# Substitutions in a minibinder against CysL

The target was the HTH-type transcriptional regulator CysL from Flavobacteriales.

Target sequence: MAALNESFKGSIRLGASTTVAQYVLPKHLALFKKKFPEIQSELKDGNTEHIENLLAESKIDLGIVEGQSKRQNIKYIPFTKDEIVLCTGINNPTIKKTEITLSELQKLPLVIREQGSGSLEVIVSALKNVNVKFSHLNIEMILESSKSIKSYLLHSNAFAFLSVHSIFKELKNNELKIIDIKDLSIERYFYFIIQQGGSNHLKELFLKFMNRDNFKL

Starting binder: SPAEKAFNKFANAVQFAGKLAGTNRSPQDLFQEEESDGERPTYEERKRVFEEVRRQAVEVLEEQGNEELVELIREKYEKAMEKLDEVYS

Backbone model:
């Protein structure tokens, strides 16, 4: 039994929601490939519903998504927490401290995602829970990707809410800074999704790797 | 002040690492406590704050095996200390 598990070969088909596919999963895939060089992997991205449909149609073996639709025959396994944080350019003089109040937040020029964005919906809901109406925010610009938003922040004095996973490079390179908001934390989880009764044993290896990997999320 | 700016850049990296690793330690609390008596902190008092923030952050991240985040914190600490040394030289 142990000898069969030590000679890992084959292929695994992965799907992930866009944020996970772009900013979270690729580093882990590279490390997984290094550890198991004879396993072939492919990754498809899309929104959560699309990835769930691919899983249900057996077109992928394992998915990683940002929420739980609680669909029948899909098992949702919490993977890691994500935080959506307020960010701005490192040299933005508008806020020089590392924490602001909800009142101060409402005065800041914000860049947001488009209507229908899952990230925007999470932000609006979190603000509502602390009695801040979205209509009371100062919206300067609407951009349809995290990459566009980050570029805009580097050339303006605007602020934006972004997944902490999406800004690692910019923070390491001293391009963006995080501003905490007193009494507001915008948290969500990423979930592995698998089909109940699926038969690809490499998904279990991948799950173990992600859970017992030296890289914690 | 230049010393506060050096600390804030280091603190930004500590905040980021904590959020990514799922910890709740805030470095701002430590820095604010340093100035409670109304006098300007000495170099050694400010150095002690930087060292304590680094030590606490690294301890948690090492326990989790987050080597890349540990390296990030140490690099940012070293740069912050270089700046602090310039301010107090």
């Amino acid at each position: 039994m142990a000898a069969l598990n030590e000679s890992f070969k084959g292929s695994i088909r992965l799907g992930a929601s866009t944020t996970v596919a772009q900013y979270v999963l690729p580093k882990h895939l590279a490390l997984f490939k290094k550890k198991f060089p004879e396993i072939q992997s492919e990754l498809k991205d899309g929104n959560t519903e699309h990835i769930e449909n691919l899983l249900a149609e057996s077109k992928i073996d394992l998915g990683i998504v940002e929420g739980q639709s609680k669909r029948q025959n899909i098992k949702y396994i919490p993977f890691t927490k994500d935080e959506i944080v307020l960010c701005t350019g490192i040299n933005n003089p508008t806020i020089k401290k590392t924490e602001i109040t909800l009142s101060e937040l409402q005065k800041l020029p914000l860049v947001i995602r488009e209507q229908g964005s899952g990230s925007l919906e999470v932000i609006v809901s979190a603000l509502k829970n602390v009695n801040v109406k979205f209509s009371h925010l100062n919206i300067e610009m609407i951009l349809e990707s995290s990459k566009s938003i980050k570029s805009y922040l580097l050339h303006s004095n605007a602020f934006a809410f972004l997944s902490v996973h999406s800004i690692f490079k910019e923070l390491k390179n001293n391009e963006l800074k995080i501003i905490d908001i007193k009494d507001l934390s915008i948290e969500r989880y990423f979930y592995f999704i698998i089909q109940q009764g699926g038969s690809n044993h490499l998904k279990e290896l991948f799950l173990k790797f992600m859970n017992r990997d030296n890289f914690k999320l | 002040s230049p010393a506060e700016k050096a600390f804030n850049k280091f603190a930004n990296a500590v905040q980021f690492a904590g959020k990514l690793a799922g910890t709740n330690r805030s470095p701002q609390d430590l820095f604010q406590e340093e100035e409670s008596d109304g006098e300007r902190p000495t170099y050694e008092e400010r150095k002690r704050v930087f060292e304590e923030v680094r030590r606490q952050a690294v301890e948690v991240l090492e326990e989790q095996g987050n080597e890349e985040l540990v390296e990030l914190i140490r690099e940012k600490y070293e740069k912050a200390m270089e700046k602090l040394d310039e301010v107090y030289s």

All structures and binding outcomes described here were computational predictions, and none was measured.

## The middle of helix 1 and outlying contacts

The first candidate was F16Y+Q28E. Binder F16 lay against target V164, I167, F168, L171 and I178, while binder loop residue Q28 hydrogen-bonded to target T98. The candidate was predicted to bind worse than the starting design, which remained the parent. It yielded no reliable bound structure, and the two effects could not be separated.

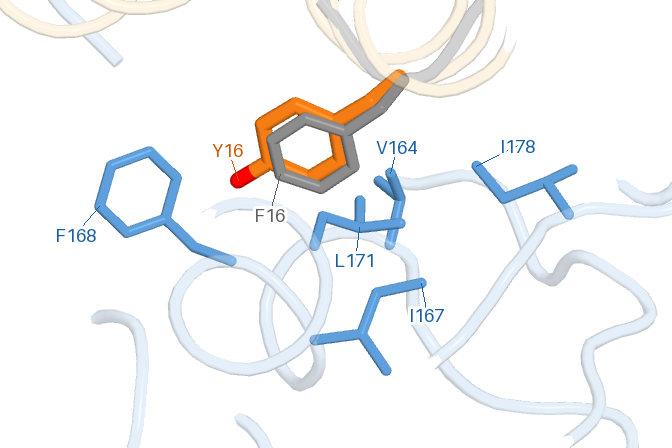
F16Y is shown with target V164, I167, F168, L171 and I178, the old side chain in gray, the new in orange and target residues in blue. Each close-up shows one of several predicted models, with close polar atoms joined by dashes; some don't hold up in repeat predictions, and the text doesn't count them.

In N12A+L72T, helix 1 gave up an asparagine that hydrogen-bonded to the target backbone at L176 and I178, and helix 3 a leucine resting on target K172. Predicted binding was worse, and the pair was dropped. The binding mode was uncertain; lost hydrogen bonds or reduced nonpolar contact could each have contributed.

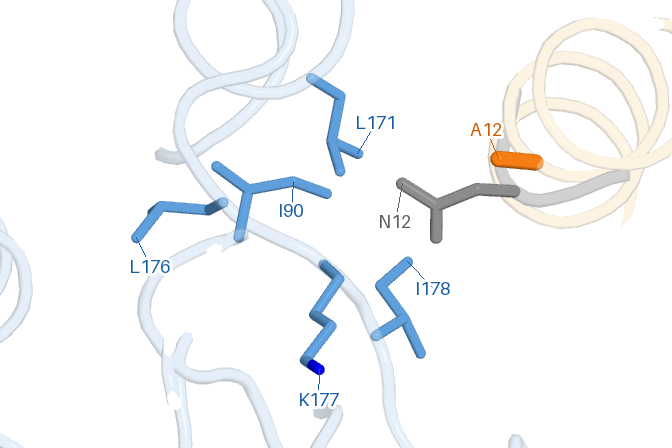
N12A is shown near target L176, K177 and I178.

## Helix 3 near target N174

K76E replaced a binder lysine that hydrogen-bonded to target N174 and the backbone of target K172. This candidate was predicted to bind worse and was discarded. No dependable complex emerged, but glutamate cannot donate hydrogen bonds as lysine does, which probably mattered beside a backbone carbonyl.

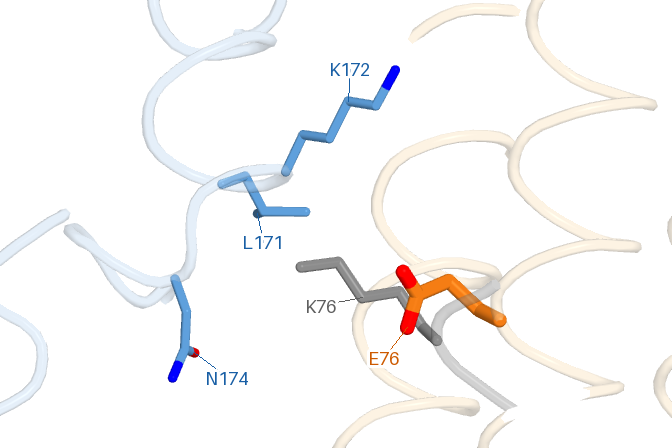
K76E appears with target L171, K172 and N174.

## The ends of helix 1 and the following loop

N8Y altered a helix 1 asparagine that only grazed target K96. It was predicted to bind better and became the parent. The tyrosine lay along target K96, K97 and T98 and hydrogen-bonded to the K97 backbone. Its ring apparently reached a surface that the shorter asparagine had left uncovered.

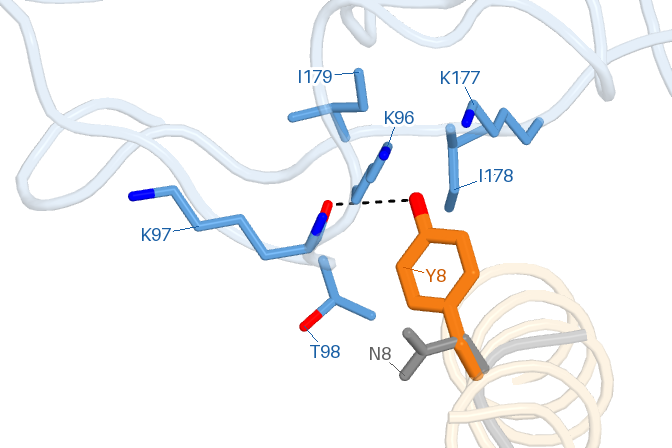
N8Y is shown beside target K96, K97, T98 and K177.

K5Y changed a helix 1 lysine with no persistent target contact. Binding was predicted to be worse, so the N8Y parent stood. The binder adopted a different pose, with Y5 against target V164 and F168. The added ring may have favored a competing arrangement on the patch used by binder F16.

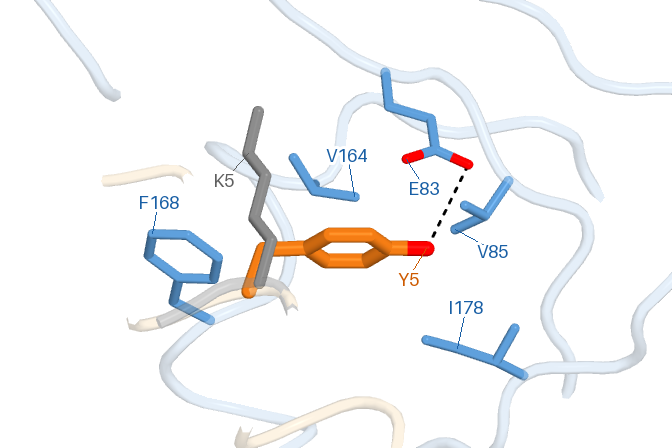
K5Y is shown with target V164 and F168, with the old binder laid onto the new pose.

L20M+Q28E replaced the helix 1 leucine touching target V164, H165 and F168 and the loop glutamine bonded to target T98. The pair was predicted to bind better and was carried forward with N8Y. Binder M20 retained target V164 and H165, while E28 sat near the like-charged target E99. Elsewhere, binder K9 gained contact with target N174 and binder L72 with target F168, although binder E68 lost its salt bridge to target K27. Flexible methionine may have let the helices settle differently, but these mixed changes did not clearly explain the gain.

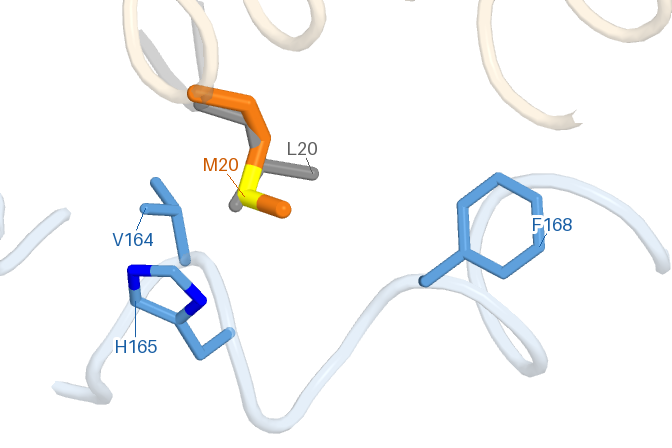
L20M appears with target V164, H165 and F168.

## Helix 3 against the target helix

L72E put a carboxylate where the binder's leucine met target F168, L171 and K172. The candidate was predicted to bind far worse and was rejected. It could not be placed reliably on the target. Burying a charge against nonpolar side chains probably cost more than any attraction to target K172 returned.

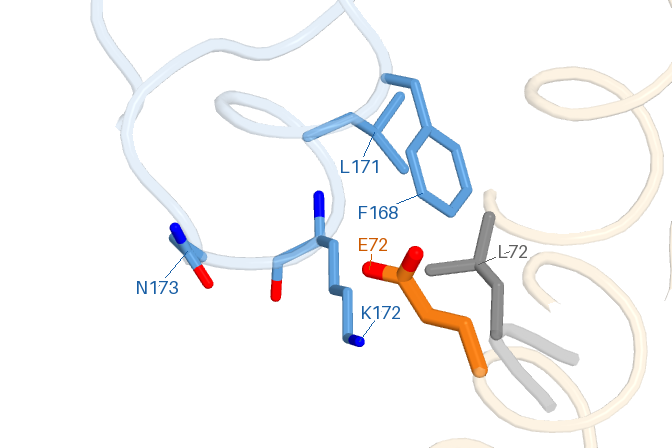
L72E is laid onto the parent's pose beside target F168, L171, K172 and N173.

## Along helix 1

K5M+K9Q exchanged two binder lysines: K5 had no stable partner, and K9 touched target I90 and N174. Better binding was predicted, making this the new parent. Binder M5 rested on target I90, and Q9 hydrogen-bonded to target N174. Binder Y8 also reached I90 and binder L69 met target L217, while binder L72 left target F168. A nonpolar partner for isoleucine and an amide partner for asparagine plausibly suited this surface, though neither substitution was tested alone.

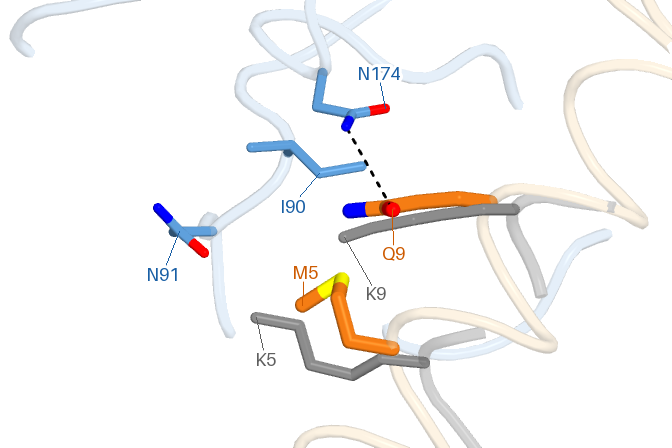
K5M+K9Q is shown with target I90, N91 and N174.

M5Y+A11I replaced the methionine on target I90 and a binder alanine without a steady contact. This pair was predicted to bind worse and was not kept. Y5 still touched I90, and I11 merely brushed target T98. Binder Y8 lost I90, and binder Q15 lost its hydrogen bond to the T98 backbone, suggesting that added bulk at either position disturbed its neighbors.

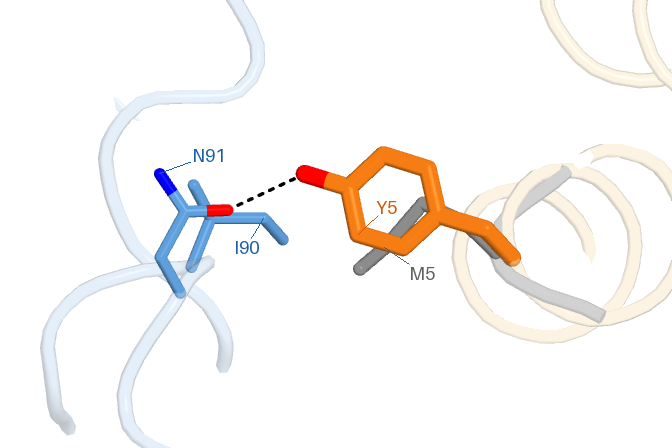
M5Y appears beside target I90 and N91.

F16Y+S36I changed the phenylalanine in the target's hydrophobic patch and a binder loop serine that made no regular contact. Predicted binding was about the same, and the parent was retained. Y16 kept most of the ring's contacts and hydrogen-bonded to the backbone of target V164, but no longer touched target I178; I36 found no steady partner. The new bond may have offset lost packing.

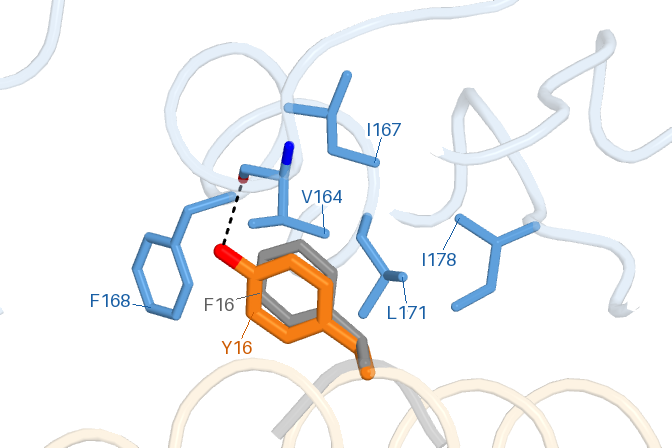
F16Y is shown among target V164, I167, F168, L171 and I178.

## Helix 3 and the preceding loop

L72E was tried again in the current parent, where the leucine contacted target L171 and K172. It was predicted to bind far worse, and leucine stayed. Again no trustworthy pose was obtained, consistent with a need for nonpolar packing here.

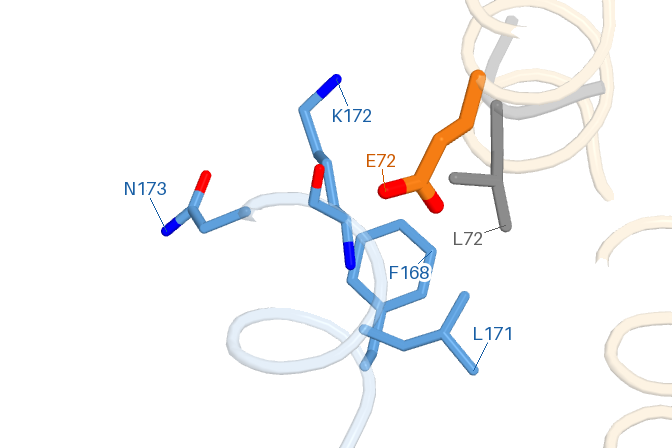
L72E is overlaid on the parent's pose near target F168, L171, K172 and N173.

N66Q+E71R lengthened a binder loop residue that hydrogen-bonded to the backbone of target L217 and reversed a helix 3 charge lacking a steady partner. The prediction was essentially unchanged, so neither was adopted. Q66 only skimmed L217 and R71 remained unengaged, suggesting that the hydrogen bond contributed little.

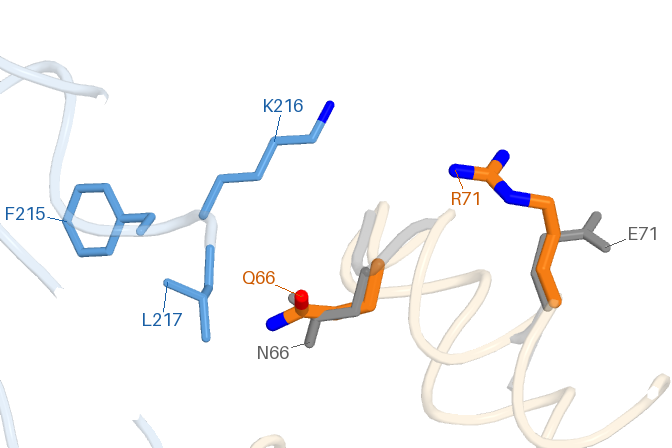
N66Q+E71R is shown with target F215, K216 and L217.

## Position 13 and surrounding polar contacts

A13T+E68R altered a helix 1 alanine in marginal contact with target L171 and a helix 3 glutamate that, in this parent, formed a salt bridge with target K27. Far worse binding was predicted, and the parent stood. T13 pressed against L171, R68 lay on target F168 and L217, and binder M5 and Y8 both lost target I90. Crowding at position 13, the charge reversal, or both may have shifted helix 1.

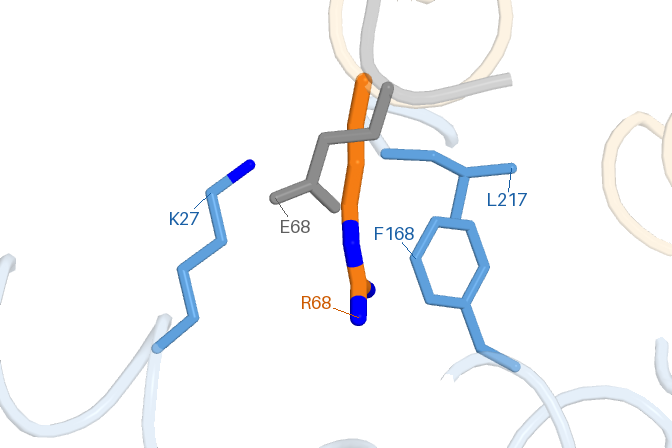
E68R appears with target K27, F168 and L217.

Q9M+A13M replaced the binder glutamine bonded to target N174 and the same alanine beside target L171. The candidate was predicted to bind far worse and was set aside. Its placement was unresolved. Methionine cannot reproduce the amide's hydrogen bonding, and position 13 may have lacked room for it.

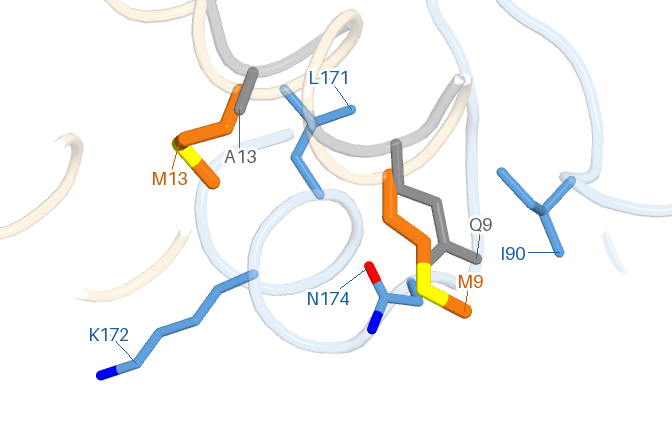
Q9M+A13M is shown with target I90, L171, K172 and N174.

## The loop at the target's C terminus

N66Q alone changed the binder asparagine bonded to the backbone of target L217. It was predicted to bind about as well as the parent, which was kept. Q66 made only glancing contact with L217, and binder L69 lost that residue, so these terminal contacts appeared dispensable.

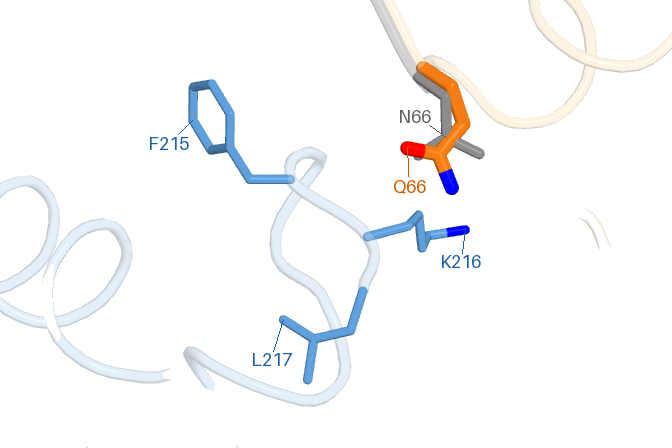
N66Q appears beside target F215, K216 and L217.

## The whole interface

The best design carried K5M+N8Y+K9Q+L20M+Q28E. It was predicted to bind far better than the starting design, with a confidently modelled interface.

Final binder: SPAEMAFYQFANAVQFAGKMAGTNRSPEDLFQEEESDGERPTYEERKRVFEEVRRQAVEVLEEQGNEELVELIREKYEKAMEKLDEVYS

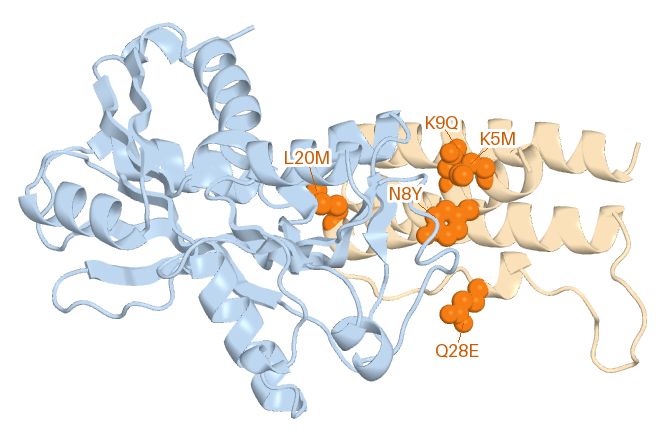
The final complex is shown with the target in pale blue, the binder in pale orange and side chains differing from the start as orange spheres.

The predictions favored a helix 1 with an aromatic ring at position 16 on the target's hydrophobic patch and a nonpolar residue at 20 beside target V164 and H165. Tyrosine at 8, against target K97 and T98, was the only gain traced to a single substitution; methionine at 5 and glutamine at 9 helped as a pair. The best design also retained binder N12 and Q15 for hydrogen bonds to the target backbone, and binder K19 for salt bridges with target E83 and D180.

On helix 3, the predictions favored leucine at 72 and lysine at 76. They argued against glutamate at either position and against tyrosine at 5. Larger residues at 13 and arginine at 68 also looked best avoided, although that evidence came only from paired substitutions.